Scientist: The target is the RNA-binding protein KhpA from Phoenicibacter congonensis.

Target sequence: MSSVCENVTGLVEYLVKSIVDDVDAVEVASSEKENGDITIEVKVDESDVGHIIGKEGHIIKSIRRLARACAIKSGAHVEVELID

Starting minibinder: SSEDLEEFYNNLTEEELENVDVDDMSLEDFIIYAVAFLLKVMKDPERLRKKAKKVASKLSKKNKKLKELLMKLVDRVAEFMKEQEEKKEEEEEQ

The predicted pose of the binder on its target:
């Protein structure tokens, strides 16, 4: 796992854990392709899904924006997916 | 709308960020603010840490968790940006 993948995954995990009511239900897993592209999958308690999405999707969009910005110099494409 | 959020991130100035009353924000608004702040300042880790401490000083004791959230995010991003700069310098020396 690259330093970029590790740092972005940790950043996303920290943000998610700061938002949800049920921290213990949070699961964050990441994978990295050979080209450096990163997928981060986030799973939260059913009751917290709305909190992670936020009004008009503003929270999940903010998380994605920051994650992508952190990886921009490396050229990696980052996807953050909320798993139901 | 999502178009409004992206326009917000692109047009917000550092002066506007410094004048926002962060102590009265909801958690949702604070997350949006913190991301905007990071996006604007993160390219300069020294400035990021300095300005983040100034913002954190505006958060009262009742918002200790928001202060911790901001400073932890800043620390992670600042350290990461420094690591990327060091790696780039090593590659240029080759």
């Amino acid at each position: 796992m690259s330093s970029v993948c590790e740092n972005v995954t940790g950043l996303v995990e920290y943000l998610v854990k700061s938002i949800v009511d049920d921290v213990d239900a949070v699961e964050v897993a990441s994978s990295e392709k050979e080209n450096g592209d990163i997928t981060i999958e986030v799973k939260v308690d059913e009751s917290d899904v709305g909190h992670i999405i936020g009004k008009e999707g503003h929270i999940i969009k903010s998380i994605r924006r920051l994650a992508r910005a952190c990886a921009i110099k490396s050229g990696a494409h980052v996807e953050v997916e909320l798993i139901d | 709308s999502s178009e409004d959020l992206e326009e917000f991130y692109n047009n917000l100035t550092e002066e506007e960020l410094e004048n926002v009353d962060v102590d009265d924000m909801s958690l949702e608004d604070f997350i949006i603010y913190a991301v905007a702040f990071l996006l604007k300042v993160m390219k300069d880790p020294e400035r990021l840490r300095k300005k983040a401490k100034k913002v954190a000083s505006k958060l009262s004791k009742k918002n200790k968790k928001l202060k911790e959230l901001l400073m932890k995010l800043v620390d992670r991003v600042a350290e990461f940006m420094k690591e990327q700069e060091e790696k780039k310098e090593e590659e240029e020396e080759q």

All structures and binding outcomes here are computed predictions, not measurements.

The first trial makes binder replacements Glu68Ser, Leu69Arg and Gln84His. What happens?

Colleague: Glu68 grazes target Tyr14, Leu69 rests on target Tyr14 and Ser18, and Gln84 hydrogen-bonds to target Cys70's backbone. Predicted binding is greatly reduced. Ser68 and Arg69 hardly reach the target, and His84 trades the hydrogen bond for contact with target Lys73. Losing leucine's nonpolar packing may contribute.

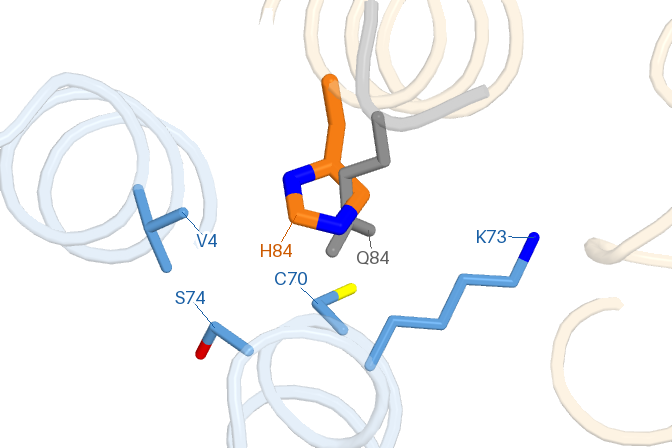
Gln84His near target Cys70 and Lys73, with the old side chain gray, the new orange and target residues blue. In every panel, a dashed line is a polar contact in that particular model; only those that persist from model to model count as bonds in the text.

Scientist: What about Leu27His, Leu39Met and Phe80Tyr?

Colleague: Leu27 brushes target Ser18 and Ile19, Leu39 meets target Arg65, and Phe80 covers target Val4, Asn7 and Cys70. This comes out far behind in the prediction. His27 settles against Ile19, Met39 adds target Ala69, and Tyr80 hydrogen-bonds to Cys70's backbone. These gains don't explain the result.

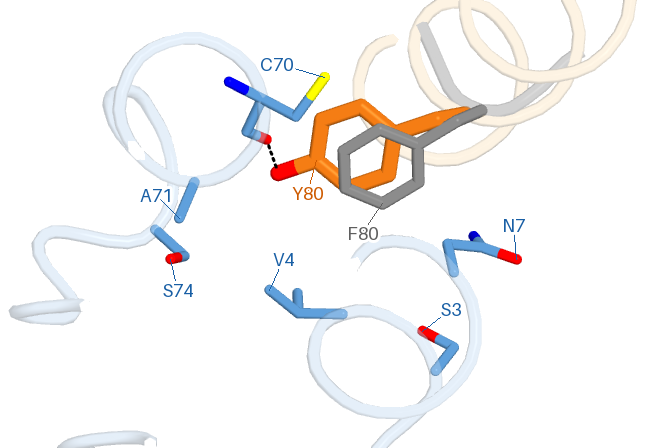
Phe80Tyr beside target Val4, Asn7 and Cys70.

Scientist: And Lys72Val, Leu73Tyr and Arg76Ile, in binder helix 5?

Colleague: Lys72 touches target Tyr14, Leu73 target Tyr14 and Leu15, and Arg76 target Gly10. The predicted loss is large, although Tyr73 hydrogen-bonds to target Ser18 and Ile76 reaches target Leu11 and Tyr14. Tyrosine may fit leucine's space poorly.

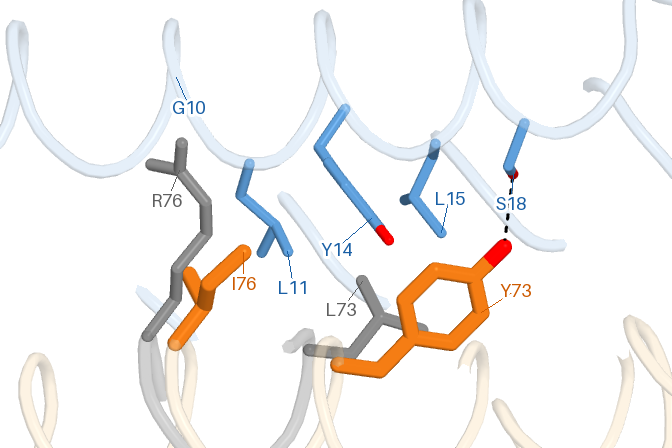
Leu73Tyr and Arg76Ile near target Leu11, Tyr14 and Ser18.

Scientist: How do Ile31Asp, Glu68Val and Arg76Tyr fare?

Colleague: Ile31, in helix 3, lies against target Leu15, Ile19 and Ile59, while Glu68 and Arg76 border target Tyr14 and Gly10. Predicted binding is sharply reduced, and the binder cannot be placed reliably. Putting a charge against that hydrophobic patch is a plausible cause.

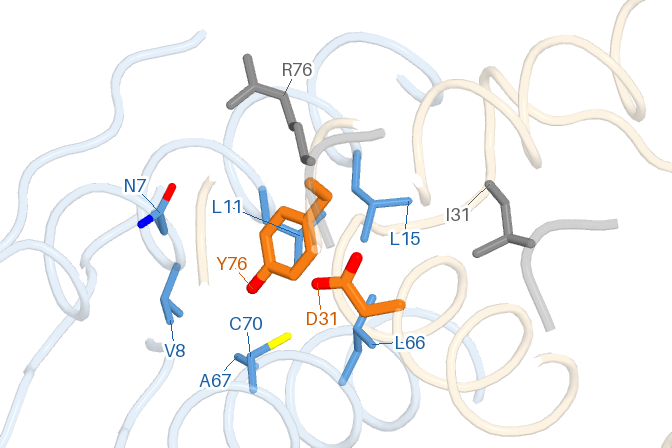
Arg76Tyr and Ile31Asp, overlaid on the earlier design's pose, near target Leu11, Leu15 and Leu66.

Scientist: What do Val20Ala, Val35Thr and Leu39Glu do?

Colleague: Val20, in a loop, has no lasting contact; Val35 sits on target Ser62 and Leu66, and Leu39 on target Arg65. They are predicted to impair binding. Glu39 forms a salt bridge with Arg65, but Thr35's hydroxyl beside nonpolar Leu66 may cost more.

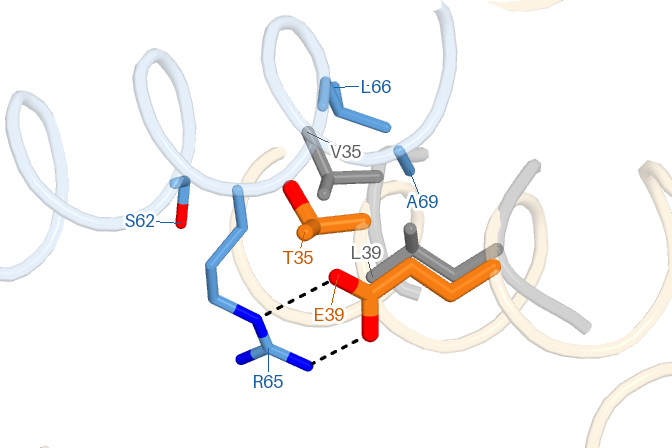
Val35Thr and Leu39Glu facing target Ser62, Arg65 and Leu66.

Scientist: Next, Ser2Asp, Glu6Asp and Arg76Leu?

Colleague: Ser2 touches target Lys61, Glu6 pairs with target Arg65, and Arg76 meets target Gly10. Predicted binding is essentially unchanged. The aspartates form salt bridges with Lys61 and Arg65, and Leu76 meets target Leu11 and Tyr14. Competition from water may limit the extra bridge's value.

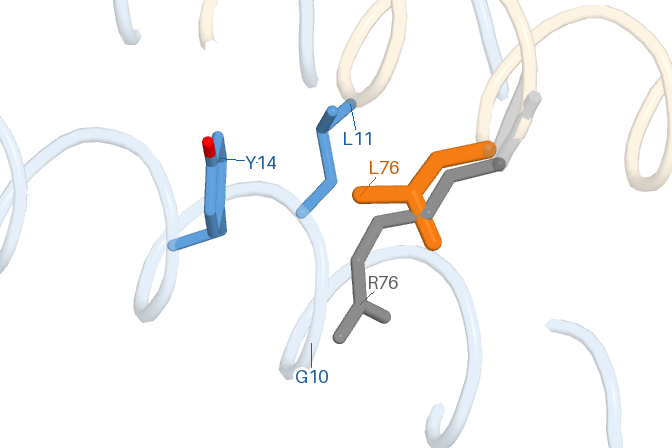
Arg76Leu near target Gly10, Leu11 and Tyr14.

Scientist: What about Leu39Glu, Leu69Ile and Phe80Leu?

Colleague: Leu39 contacts target Arg65, Leu69 target Tyr14 and Ser18, and Phe80 target Val4, Asn7 and Cys70. Predicted binding is improved over the start, so all three carry forward in the best design so far. Glu39 makes a salt bridge with Arg65, Ile69 keeps Ser18, and Leu80 exchanges Val4 for target Val8. Charge pairing and a snugger fit may both help, though Glu39 also appeared in a losing combination.

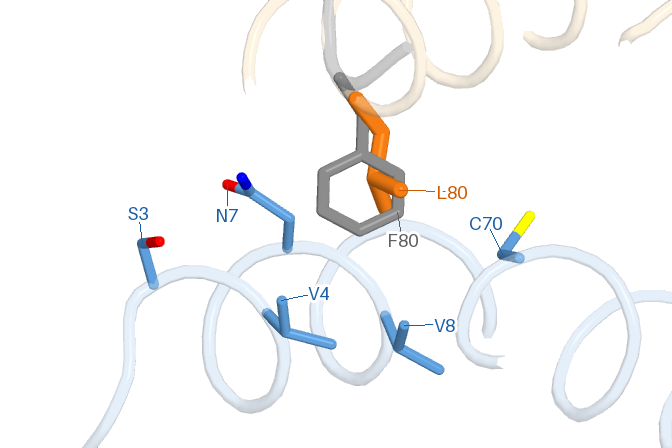
Phe80Leu among target Val4, Asn7, Val8 and Cys70.

Scientist: On that design, what do Leu5Tyr, Lys72Glu and Leu80Ile do?

Colleague: Leu5 skims target His58, Lys72 touches target Tyr14, and Leu80 meets target Asn7, Val8 and Cys70. The prediction stays about level. Tyr5 leans on His58 and the others keep their partners, suggesting position 72 needs no positive charge.

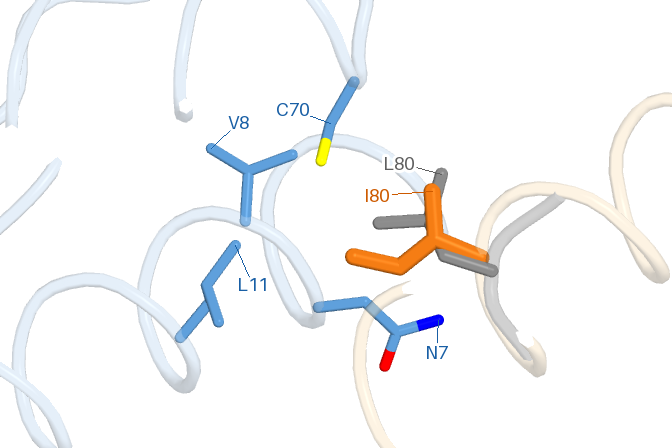
Leu80Ile beside target Asn7, Val8 and Cys70.

Scientist: And Glu28Tyr, Glu83Asp and Gln84Ala?

Colleague: Glu28 touches target Gly54, Lys55 and Ile59, hydrogen-bonding to Lys55's backbone. Glu83 bonds to target Asn7, and Gln84 to the backbone of target Cys70 and Ser74. Predicted binding is about the same. Tyr28 lies on target Ile19, His51 and Ile59, Asp83 bonds to target Ser3 and Asn7, and Ala84 touches target Lys73 and Ser74. New packing may offset the lost backbone bonds.

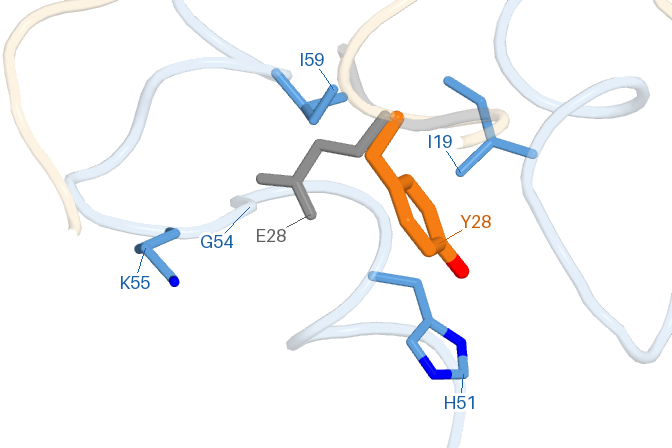
Glu28Tyr near target Ile19, His51, Lys55 and Ile59.

Scientist: How about Ile31Phe, Ile32Tyr and Leu73Trp?

Colleague: Ile31 contacts target Leu15 and Ile59, Ile32 target His58, and Leu73 target Tyr14 and Leu15. By the model, this variant is much less likely to bind. Tyr32 keeps His58, but Phe31 leaves Leu15 and reaches target Ser62 and Ile63, while Trp73 swaps Tyr14 for target Ser18. The rings probably crowd the core.

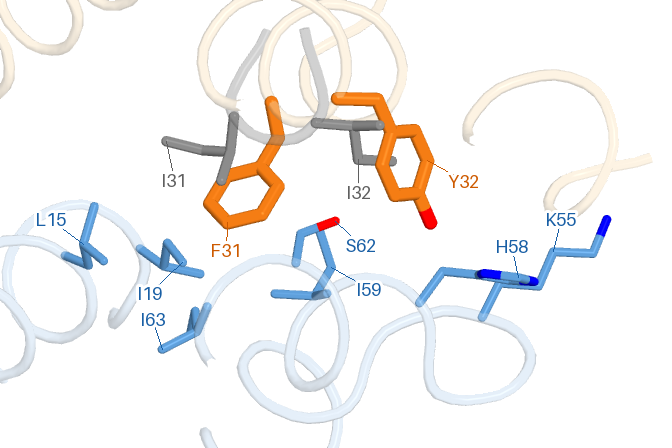
Ile31Phe and Ile32Tyr near target Leu15, His58 and Ile59.

Scientist: What follows from Glu28Val, Lys72Ile and Lys88Gln?

Colleague: Glu28 holds the target's Lys55 loop, Lys72 meets target Tyr14, and Lys88 has no regular partner. There is a predicted loss. Ile72 keeps Tyr14 and Gln88 grazes target Lys73, but Val28 retains only target Ile59, so releasing the loop may be costly.

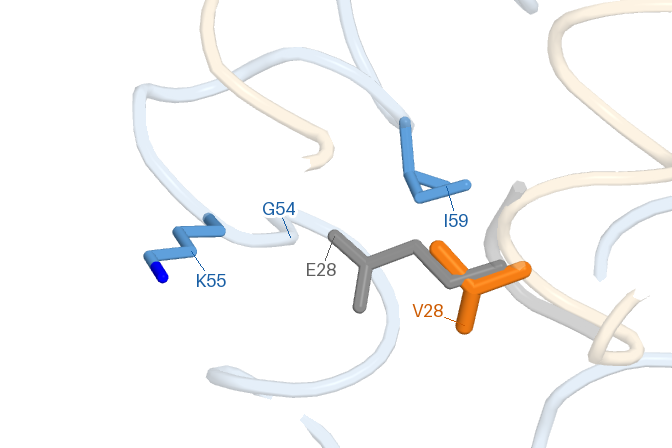
Glu28Val beside target Gly54, Lys55 and Ile59.

Scientist: And Leu5Phe, Glu6Lys and Glu28Ile?

Colleague: Leu5 brushes target His58, Glu6 bridges target Lys61 and Arg65, and Glu28 holds that same loop. Predicted binding is greatly reduced. Phe5 disengages, Ile28 loses the loop, and Lys6 loses both salt bridges, probably adding repulsion from that positive patch.

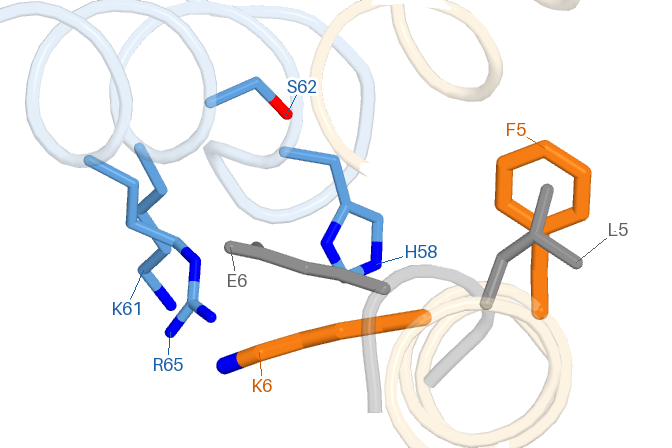
Glu6Lys and Leu5Phe near target His58, Lys61 and Arg65.

Scientist: What about Glu6Trp, Met42Ile and Arg76Tyr?

Colleague: Glu6 has those salt bridges, Met42 touches target Ala69 and Cys70, and Arg76 now meets target Leu11 and Tyr14. This comes out roughly even in the prediction. Ile42 keeps only Cys70, and Tyr76 adds target Gly10. Trp6 spreads over target His58, Lys61 and Arg65, perhaps compensating for the lost charge.

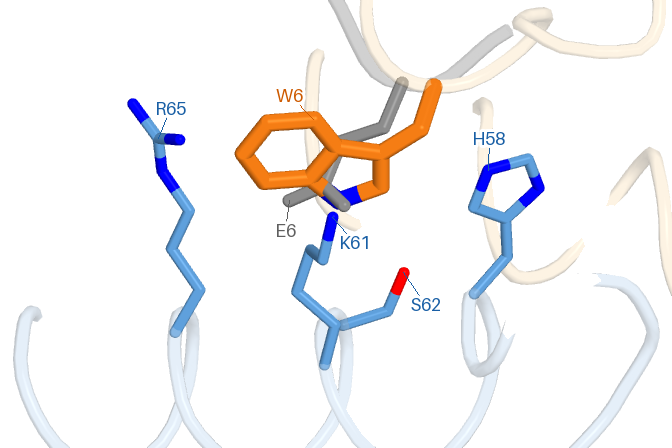
Glu6Trp near target His58, Lys61 and Arg65.

Scientist: How do Glu28Val, Leu73Val and Lys87Tyr fare?

Colleague: Glu28 bonds to target Lys55, Leu73 rests on target Tyr14 and Leu15, and Lys87 skims target Ser3. They bring a large predicted loss. Val28 releases the loop and Tyr87 finds no partner. Val73 adds target Leu11, yet may fill the site less fully than leucine.

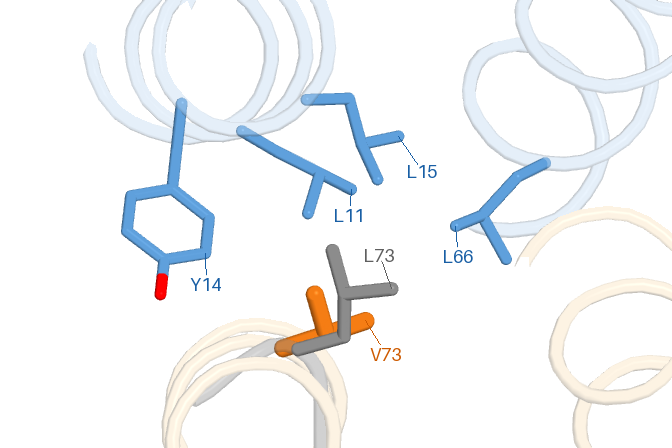
Leu73Val among target Leu11, Tyr14 and Leu15.

Scientist: And Glu6Ala, Leu73Phe and Lys87Val?

Colleague: Glu6 pairs with target Lys61 and Arg65; Leu73 and Lys87 start as just described. The set is predicted to impair binding severely. Ala6 and Val87 lose contact, while Phe73 keeps target Tyr14 and Leu15. Missing salt bridges, the ring's bulk, or both could be responsible.

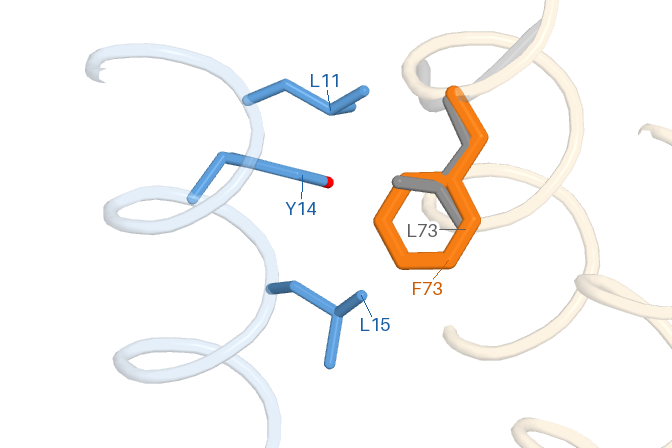
Leu73Phe among target Leu11, Tyr14 and Leu15.

Scientist: What do Asn10Tyr, Glu28Ile and Val35Glu do?

Colleague: Asn10 grazes target Arg65, Glu28 holds target Lys55, and Val35 covers target Ser62 and Leu66. The variant falls far behind in the prediction. Tyr10 stays marginal and Ile28 loses the loop. Glu35 meets Arg65 and Leu66, and binder Glu39 loses its salt bridge. A charge beside Leu66 is probably unfavorable.

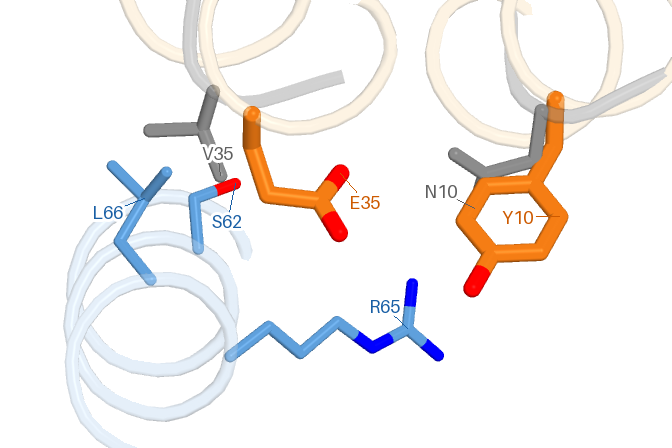
Val35Glu and Asn10Tyr near target Ser62, Arg65 and Leu66.

Scientist: Next, Glu28Tyr, Glu79Lys and Gln84Ala?

Colleague: Glu28 bonds to target Lys55, Gln84 to target Cys70 and Ser74, and Glu79 has no stable contact. Predicted binding is improved, making this the best design so far. Tyr28 again covers target Ile19, His51 and Ile59, Lys79 reaches target Asn7, and Ala84 touches target Lys73. Tyr28 and Ala84 came out level alongside Glu83Asp, so the difference likely lies in adding Lys79, keeping Glu83, or both.

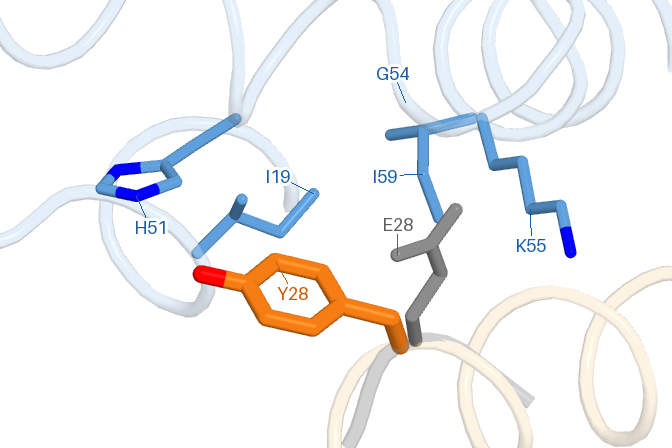
Glu28Tyr beside target Ile19, His51 and Ile59.

Scientist: From there, what about Arg76Lys, Leu80Ile and Glu89Ala?

Colleague: Arg76 touches target Gly10, Leu11 and Tyr14, Leu80 meets target Asn7, Val8 and Cys70, and Glu89 lacks a partner. Predicted binding is practically unchanged. Lys76 drops Gly10, Ile80 keeps leucine's contacts, and Ala89 stays clear, so similar side chains seem tolerated at 76 and 80.

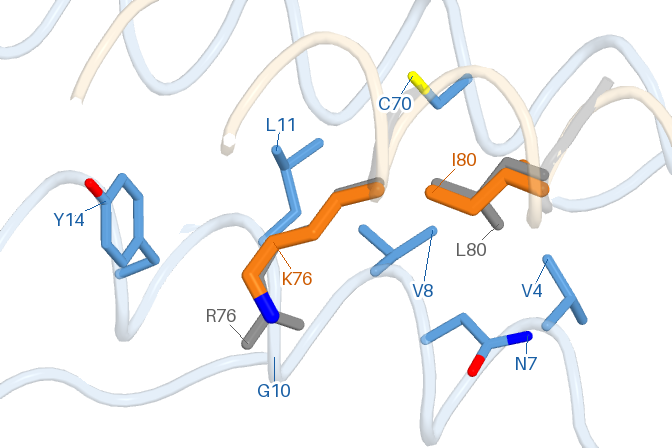
Leu80Ile and Arg76Lys near target Val8, Leu11, Tyr14 and Cys70.

Scientist: Which design is best overall?

Colleague: The one carrying Glu28Tyr, Leu39Glu, Leu69Ile, Glu79Lys, Phe80Leu and Gln84Ala. It comes out ahead of the start in the prediction, with a confidently modelled interface.

Final sequence: SSEDLEEFYNNLTEEELENVDVDDMSLYDFIIYAVAFLEKVMKDPERLRKKAKKVASKLSKKNKKLKEILMKLVDRVAKLMKEAEEKKEEEEEQ

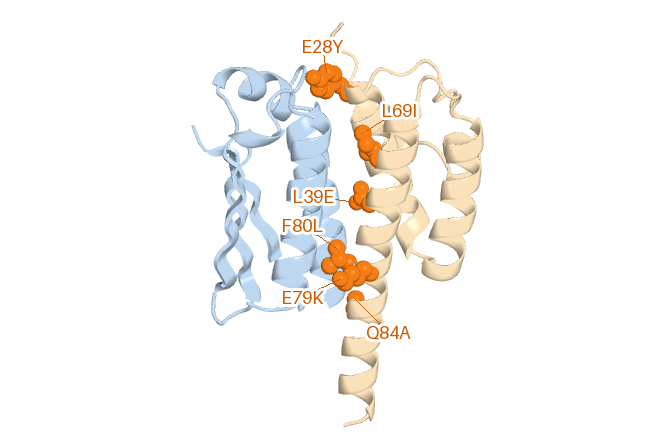
The final complex, with the target pale blue, the binder pale orange and side chains that differ from the start as orange spheres.

Scientist: What does this target want from a binder?

Colleague: The replacements came in groups, so individual preferences are inferred. The predictions favor a medium-sized aliphatic core: binder Ile31 against target Leu15, Ile19 and Ile59, binder Val35 against target Leu66, and binder Leu73 against target Tyr14 and Leu15. Leucine or isoleucine at binder position 80 suits target Val8 and Cys70.

Around that core, they favor binder glutamates at 6 and 39 facing target Lys61 and Arg65, though tryptophan at 6 seems tolerated. Binder Tyr28 and Ala84 do best alongside Lys79 and Glu83, which both reach target Asn7. Binder positions 72 and 76 appear more permissive.

On the binder, the predictions argue against charged or polar groups at 31 and 35, aromatic rings or valine at 73, valine or isoleucine at 28, and lysine or alanine at 6.